The target was a DUF6471 domain-containing protein from Phenylobacterium.

Target sequence: MADAQTTEQVRGLLKAALAERRIDYRELASLLGRMGTPFSEAQVAERIDHGEITGAFFTLCCEAIGAPIIHLDF

Starting antibody Fv, numbered sequentially along each chain: VH: QVQLVESGGGVVQPGRSLRLSCAASGFTFSDYHMHWVRQAPGKGLEWVAIIFFDGNTKYYADSVKGRFTISRDNSKNTLHLQMNSLRAEDTAIYYCARDTGRRGVHRGPGAMDVWGQGTTVTVSS VL: QSVLTQPPSVSEAPRQRVTISCSGSSSNIRLNYYNWYQQFPGKAPKLLIYYNNKRPSGVSDRFSGSKSGTSASLAISGLQSEDEAYYYCAALDISSDADVFGGGTKLTVL

Folding the sequences together gives this model.
Amino acid sequence: MADAQTTEQVRGLLKAALAERRIDYRELASLLGRMGTPFSEAQVAERIDHGEITGAFFTLCCEAIGAPIIHLDF
Amino acid sequence: QVQLVESGGGVVQPGRSLRLSCAASGFTFSDYHMHWVRQAPGKGLEWVAIIFFDGNTKYYADSVKGRFTISRDNSKNTLHLQMNSLRAEDTAIYYCARDTGRRGVHRGPGAMDVWGQGTTVTVSS
Amino acid sequence: QSVLTQPPSVSEAPRQRVTISCSGSSSNIRLNYYNWYQQFPGKAPKLLIYYNNKRPSGVSDRFSGSKSGTSASLAISGLQSEDEAYYYCAALDISSDADVFGGGTKLTVL
Repeated sequence: MADAQTTEQVRGLLKAALAERRIDYRELASLLGRMGTPFSEAQVAERIDHGEITGAFFTLCCEAIGAPIIHLDF
Repeated sequence: QVQLVESGGGVVQPGRSLRLSCAASGFTFSDYHMHWVRQAPGKGLEWVAIIFFDGNTKYYADSVKGRFTISRDNSKNTLHLQMNSLRAEDTAIYYCARDTGRRGVHRGPGAMDVWGQGTTVTVSS
Repeated sequence: QSVLTQPPSVSEAPRQRVTISCSGSSSNIRLNYYNWYQQFPGKAPKLLIYYNNKRPSGVSDRFSGSKSGTSASLAISGLQSEDEAYYYCAALDISSDADVFGGGTKLTVL
């Protein structure tokens, strides 16, 4: 189980990757849906802003936006 | 083998309706998003619409919004395009195409990897 | 009307290399994956390149794709007469959730 600091670091990495690409949560939901994993904008927002960001979800988002998949040491 | 076969094309007058069908075989149809793409005589490809694998999400090109409806019947492995208020500029070969975006398995936003032979729609005044 | 611009035609001699460009509007086609389709006259399109630079099984390694910013290129090396066809780039316009095709490029092998 990741502690609160590690969760905030992962959240920061994902948000930075989205900001760098100028992708908002609606657009991320669109990309995830096109990949075959439909999420609503609200589900994306909840997972990123308030939920635990699992390695699987992080990987999906990175693939959706074309970001390099970063190995996370926890 | 993986195959898509379109049907339902024909010659119709402007303002009339036509319904296209696409029969899929050789793959798990309900796992894949599906597209309609058209090509006017002597012109390039124009994307028309997509429907997601579960039938719940649909997007349309601006040129057809409000007139065309994409749908699917996963129990019969068929894709449909209801075309209402047809115009001369809708004259084209209509292709159905399978998206590479597969439920639960994927690698980024998809492409159209399997295409049918097309069905011809002519809107003649 | 096309948000993806391709030259209408390109030509090159056999055994040479040709590139086909695809230029996108930056406001509508950002951070996208480019696909390329080959179409012979009277036939359905065939996926040639997806995800910018990946080849489906059965596509010759003479075909390669690349992306730089909002632009993409298809390169064909070792040109053969069988490569004479139309080539279309395609991408997702994420702002409108629409797929878009370029206008197409006719390749002539001299």

All structures were computer-generated, and their binding effects were predicted rather than measured.

## Candidate 1

The first substitutions were VH valine 105 to leucine, VL leucine 31 to glycine and VL isoleucine 94 to tyrosine. They hurt predicted binding severely. VL Leu31 had rested against target Ile23, and VL Ile94 against target Glu27 and Leu31. No reliable pose emerged to explain the loss.

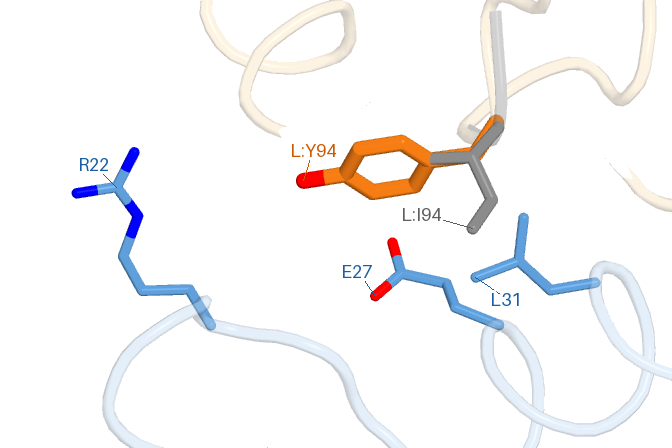
VL isoleucine 94 (gray) to tyrosine (orange), overlaid on the earlier pose beside target Glu27 and Leu31 (blue). These views use one predicted model apiece and draw its polar contacts as dashes; only those that persist from model to model count as bonds in the text.

## Candidate 2

For VH arginine 103 to glutamine, VL leucine 92 to alanine and VL isoleucine 94 to valine, binding was expected to fall. VL Val94 preserved the isoleucine's contacts, but the short VL Ala92 scarcely reached target Arg34, and VH His106 left target Thr37. No single cause was isolated.

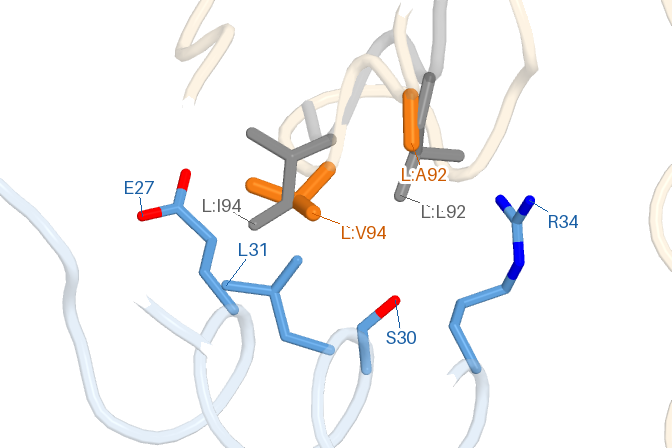
VL isoleucine 94 to valine and leucine 92 to alanine, near target Glu27, Leu31 and Arg34.

## Candidate 3

With VH phenylalanine 52 to tryptophan, glycine 101 to valine and histidine 106 to proline, predicted association was favored over the starting design. VH Trp52 extended the ring's coverage from target Gly33 and Arg34 to Ser30, while VH Val101 and Pro106 both packed against target Met35. Burying this nonpolar side chain plausibly outweighed contacts lost elsewhere. This candidate became the incumbent.

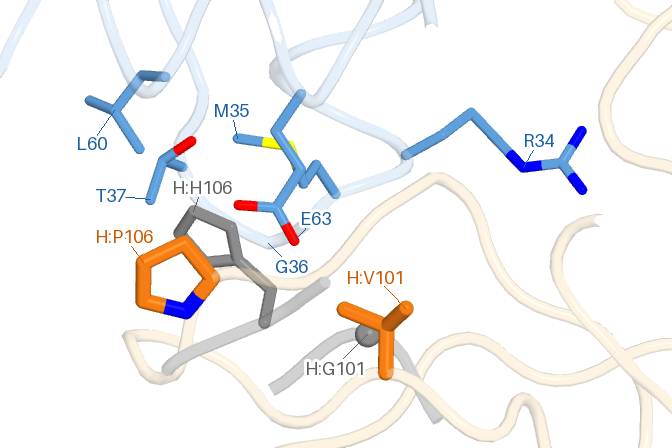
VH histidine 106 to proline and glycine 101 to valine, near target Met35, Thr37 and Leu60.

## Candidate 4

Next came VH tryptophan 52 to tyrosine, valine 101 to glycine and proline 106 to arginine. They greatly weakened predicted binding. The recently gained packing against target Ser30 and Met35 disappeared, as did that against Thr37, suggesting that this surface mattered.

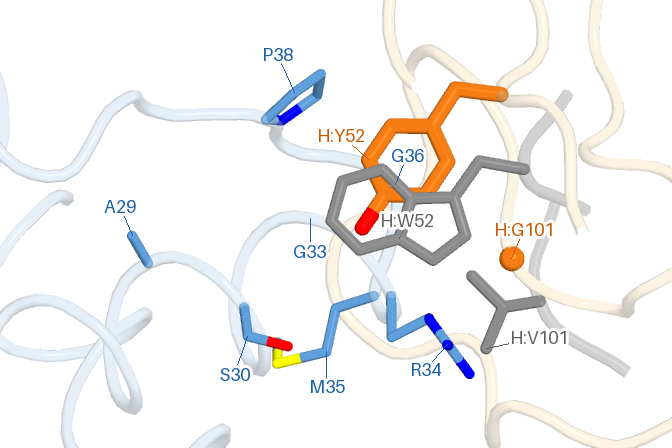
VH tryptophan 52 to tyrosine and valine 101 to glycine, near target Ser30 and Met35.

## Candidate 5

For VH histidine 33 to tyrosine, tryptophan 52 to tyrosine and valine 101 to glycine, binding was expected to fall sharply. VH His33 had hydrogen-bonded to the backbone of target Gly33 and Arg34. The longer tyrosine may not have fitted, although no dependable pose confirmed this.

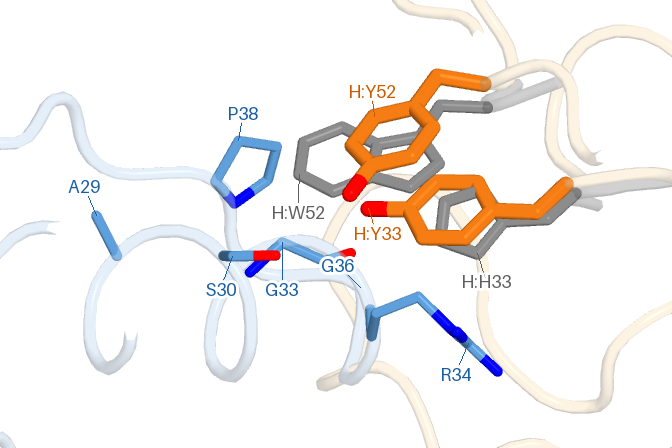
VH tryptophan 52 and histidine 33, each to tyrosine, overlaid on the earlier pose beside target Gly33 and Arg34.

## Candidate 6

With VH tyrosine 59 to asparagine, VL aspartate 97 to phenylalanine and VL aspartate 99 to leucine, predicted association was strongly disfavored. The pose was uncertain, but nonpolar side chains could not have retained the aspartates' salt bridges to target Arg26 and Arg34.

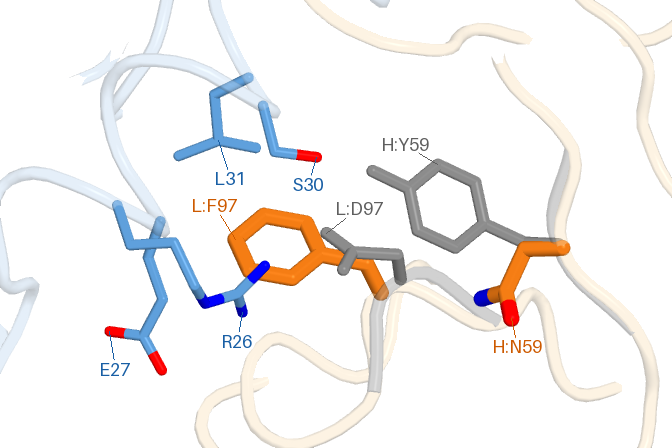
VL aspartate 97 to phenylalanine and VH tyrosine 59 to asparagine, overlaid on the earlier pose beside target Arg26 and Ser30.

## Candidate 7

This candidate combined VH phenylalanine 53 to tyrosine, VH proline 106 to arginine and VL tyrosine 51 to histidine. Predicted binding suffered greatly. VH Arg106 formed a salt bridge with target Glu63 but gave up Met35 and Thr37, while VH Tyr53 lost packing against target Gly36 and Pro38. The charge pair apparently could not compensate.

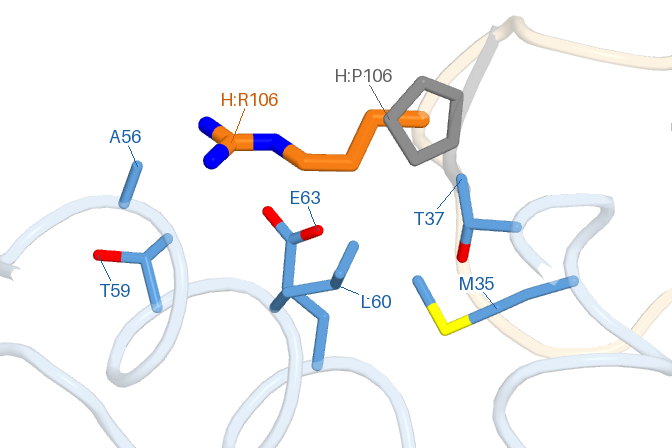
VH proline 106 to arginine, near target Met35, Leu60 and Glu63.

## Candidate 8

For VH proline 109 to valine, VL isoleucine 29 to serine and VL aspartate 97 to asparagine, binding was expected to rise. Packing at VH 109 moved from target Ala64 to Arg34. The small, polar VL Ser29 hydrogen-bonded to target Arg22, where isoleucine had made no lasting contact. VL Asn97 kept the bond to target Ser30, and the lost Arg26 salt bridge appeared dispensable. This candidate became the incumbent.

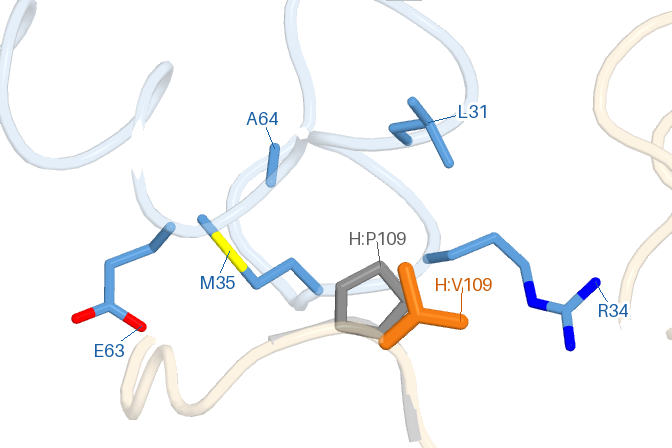
VH proline 109 to valine, near target Arg34 and Ala64.

## Candidate 9

With VH glycine 108 to isoleucine, VL tyrosine 33 to tryptophan and VL serine 95 to asparagine, predicted association was strongly disfavored. VL Trp33 spread onto target Arg34 and Met35, but VH Pro106 lost target Met35 and Leu60, and VH Val109 lost target Arg34. The added bulk may have displaced the VH loop.

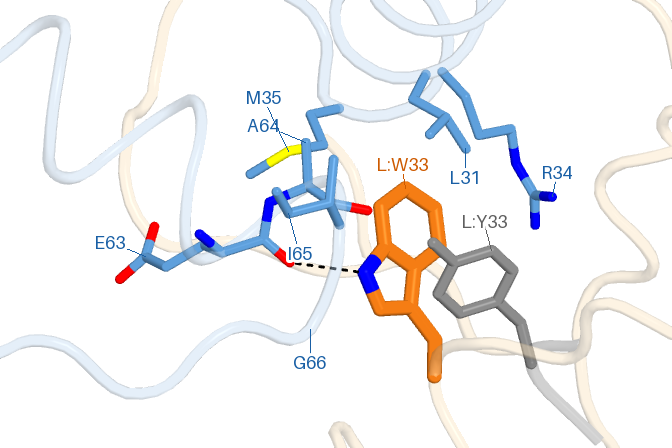
VL tyrosine 33 to tryptophan, near target Leu31, Arg34 and Met35.

## Candidate 10

Next were VH aspartate 99 to asparagine, VH aspartate 113 to glutamate and VL tyrosine 34 to phenylalanine. Predicted binding was essentially unchanged, and the incumbent stayed. Apart from VH Asp99 grazing target Arg34, these positions made no persistent contact before or after.

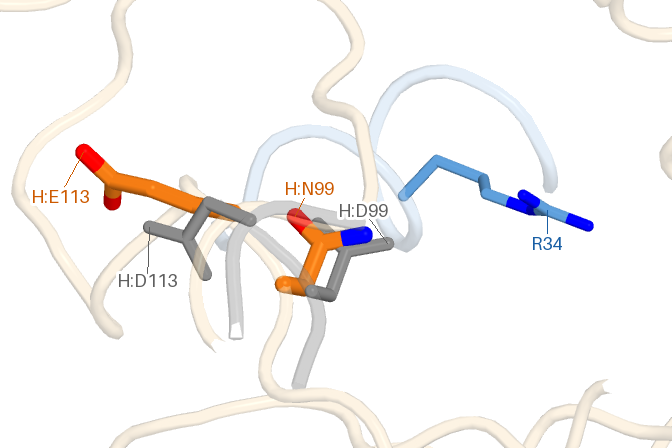
VH aspartate 99 to asparagine and aspartate 113 to glutamate, with target Arg34.

## Candidate 11

For VH tyrosine 59 to tryptophan, VL arginine 30 to glutamine and VL tyrosine 33 to phenylalanine, binding was expected to hold. Hydrogen bonds to target Ser30 and Ala64 and a salt bridge to Glu27 vanished. Reduced repulsion from target Arg22 and new packing against Ile65 and Gly66 may have compensated. The incumbent was retained.

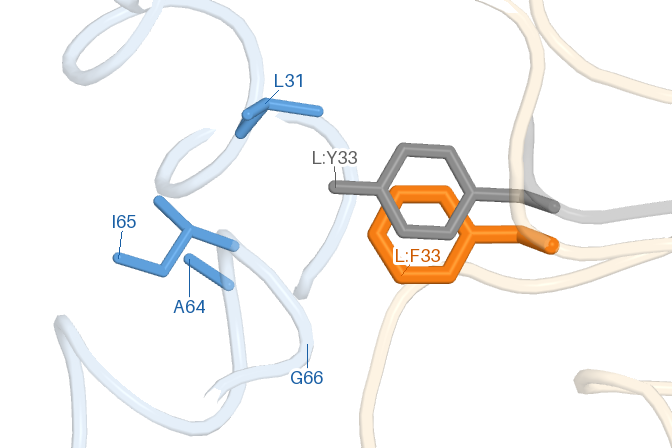
VL tyrosine 33 to phenylalanine, near target Ala64, Ile65 and Gly66.

## Candidate 12

With VH aspartate 99 to glycine, VL tyrosine 51 to methionine and VL serine 95 to phenylalanine, predicted association was disfavored. VL Phe95 kept its backbone bond to target Arg26. Methionine, however, lost the hydrogen bond from VL Tyr51 to the target Glu63 backbone, a plausible cost.

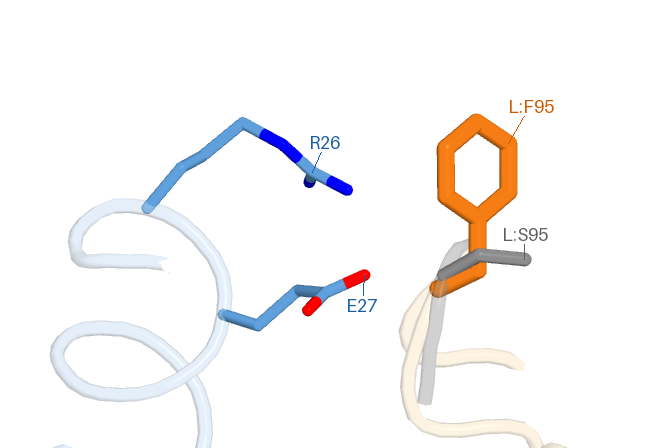
VL serine 95 to phenylalanine, near target Arg26 and Glu27.

## Candidate 13

This candidate introduced VH isoleucine 50 to tyrosine, VL tyrosine 33 to aspartate and VL tyrosine 51 to asparagine. They hurt predicted binding severely. Both shortened VL residues lost their bonds to the target backbone at Glu63 and Ala64. VH Tyr50 still met target Arg34 but may have crowded VH Trp52 away from it.

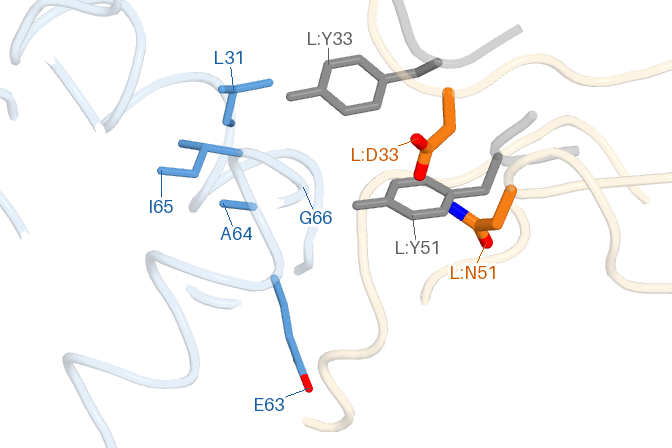
VL tyrosine 33 to aspartate and tyrosine 51 to asparagine, near target Glu63 and Ala64.

## Candidate 14

For VH phenylalanine 53 to leucine, VH aspartate 99 to serine and VL aspartate 99 to asparagine, binding was expected to fall steeply. VH Leu53 lost the flat ring's packing against target Gly36 and Pro38, and VL Asn99 offered target Arg34 a hydrogen bond instead of a salt bridge. Either could have contributed.

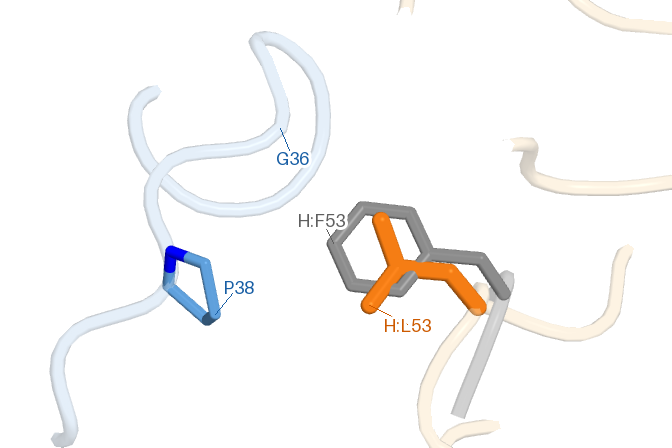
VH phenylalanine 53 to leucine, near target Gly36 and Pro38.

## Candidate 15

With VH histidine 33 to tyrosine, VL arginine 30 to tryptophan and VL leucine 92 to arginine, predicted association was heavily disfavored. No trustworthy pose resulted. The backbone contacts of VH His33 were again at risk, and VL Arg92 may have repelled nearby target Arg34.

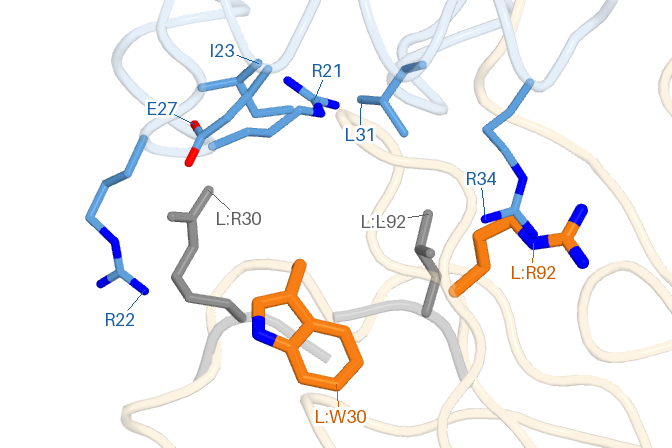
VL arginine 30 to tryptophan and leucine 92 to arginine, overlaid on the earlier pose beside target Arg22, Glu27 and Arg34.

## Candidate 16

Next came VH proline 106 to asparagine, VH arginine 107 to glycine and VL serine 95 to leucine. They greatly weakened predicted binding. VH Asn106 hydrogen-bonded to target Thr37 but no longer covered Met35, consistent with a nonpolar preference there. VL Leu95 also lost the backbone bond to target Arg26.

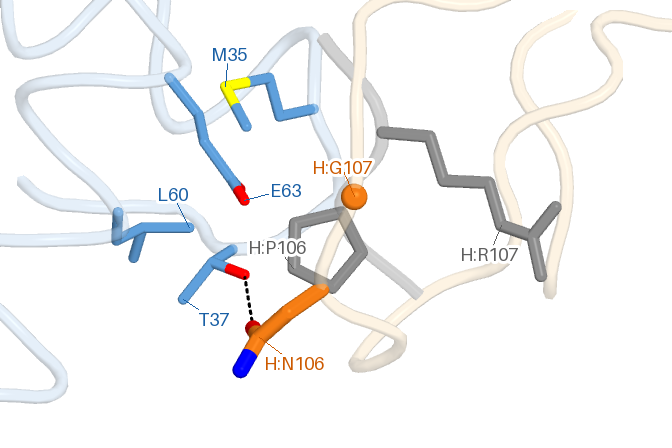
VH proline 106 to asparagine and arginine 107 to glycine, near target Met35 and Thr37.

## Candidate 17

For VH tryptophan 52 to threonine, valine 101 to glutamate and arginine 103 to leucine, binding was expected to drop sharply. The complex could not be modelled reliably. Removing the ring over target Gly33 and placing a charge beside Met35 were plausible causes.

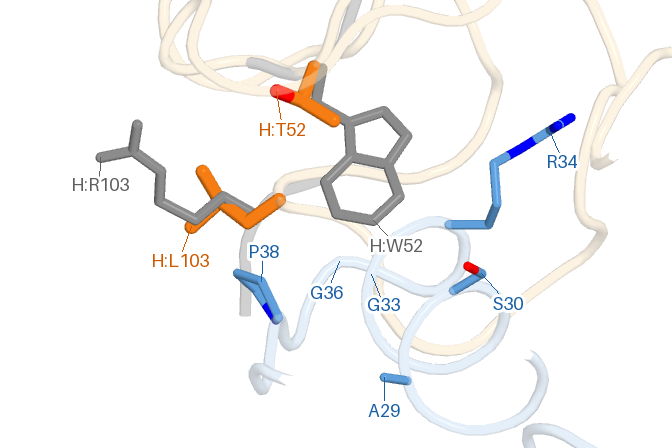
VH tryptophan 52 to threonine and arginine 103 to leucine, overlaid on the earlier pose beside target Gly33 and Gly36.

## Candidate 18

With VH histidine 33 to tryptophan, VL serine 29 to tyrosine and VL tyrosine 33 to tryptophan, predicted association was strongly disfavored. The VL rings added packing, but the hydrogen bonds of VH His33 and VL Ser29 disappeared, and VH Trp52 left target Ser30 and Arg34. Bulk apparently could not replace those interactions.

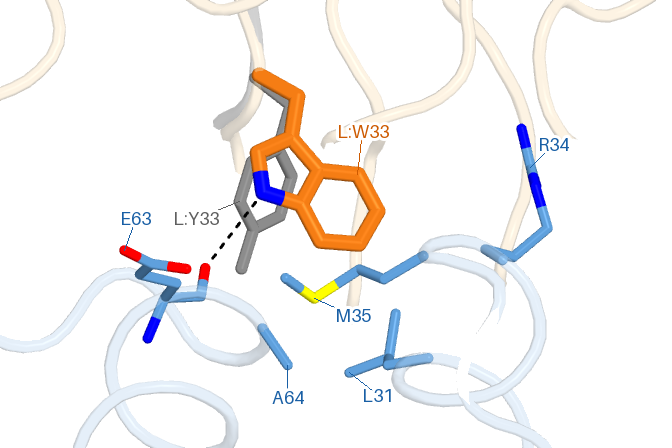
VL tyrosine 33 to tryptophan, with the old binder overlaid on the new pose beside target Leu31, Met35 and Ala64.

## Final design and target preferences

Candidate 8, which also carried the substitutions of candidate 3, was best overall. It was predicted to bind far better than the start, with a moderately confident interface.

Final sequence: VH: QVQLVESGGGVVQPGRSLRLSCAASGFTFSDYHMHWVRQAPGKGLEWVAIIWFDGNTKYYADSVKGRFTISRDNSKNTLHLQMNSLRAEDTAIYYCARDTVRRGVPRGVGAMDVWGQGTTVTVSS VL: QSVLTQPPSVSEAPRQRVTISCSGSSSNSRLNYYNWYQQFPGKAPKLLIYYNNKRPSGVSDRFSGSKSGTSASLAISGLQSEDEAYYYCAALDISSNADVFGGGTKLTVL

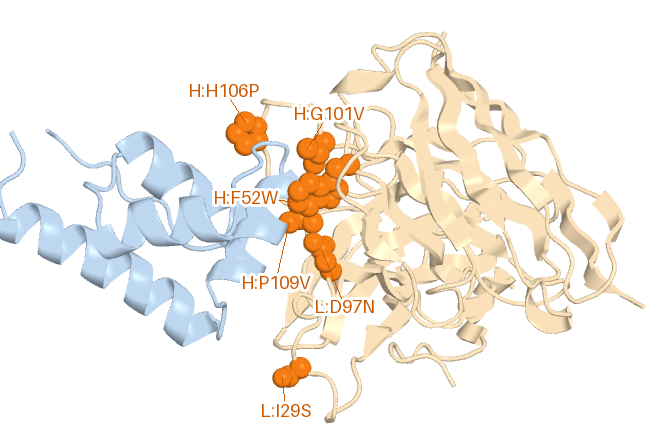
The final complex, with the target pale blue, the binder pale orange and substituted side chains as orange spheres.

The predictions favored enclosing target Arg34 and Met35, although grouped substitutions left individual contributions uncertain. Around target Arg34, they favored hydrogen-bonding VH His33, aromatic VH Trp52, aliphatic VH Ile50 and Val109, and acidic VL Asp99. Target Met35 suited compact, nonpolar VH Val101 and Pro106, while target Gly36 and Pro38 suited the ring of VH Phe53. At the edges, the preferred design used small polar VL Ser29 and Asn97, with VL Tyr33 and Tyr51 reaching the target backbone.

The predictions disfavored combinations that put larger rings at VH 33, tryptophan at VL 33, smaller residues at VH 52, or polar or charged residues at VH 101 and 106, as well as those that removed the charge at VL 99.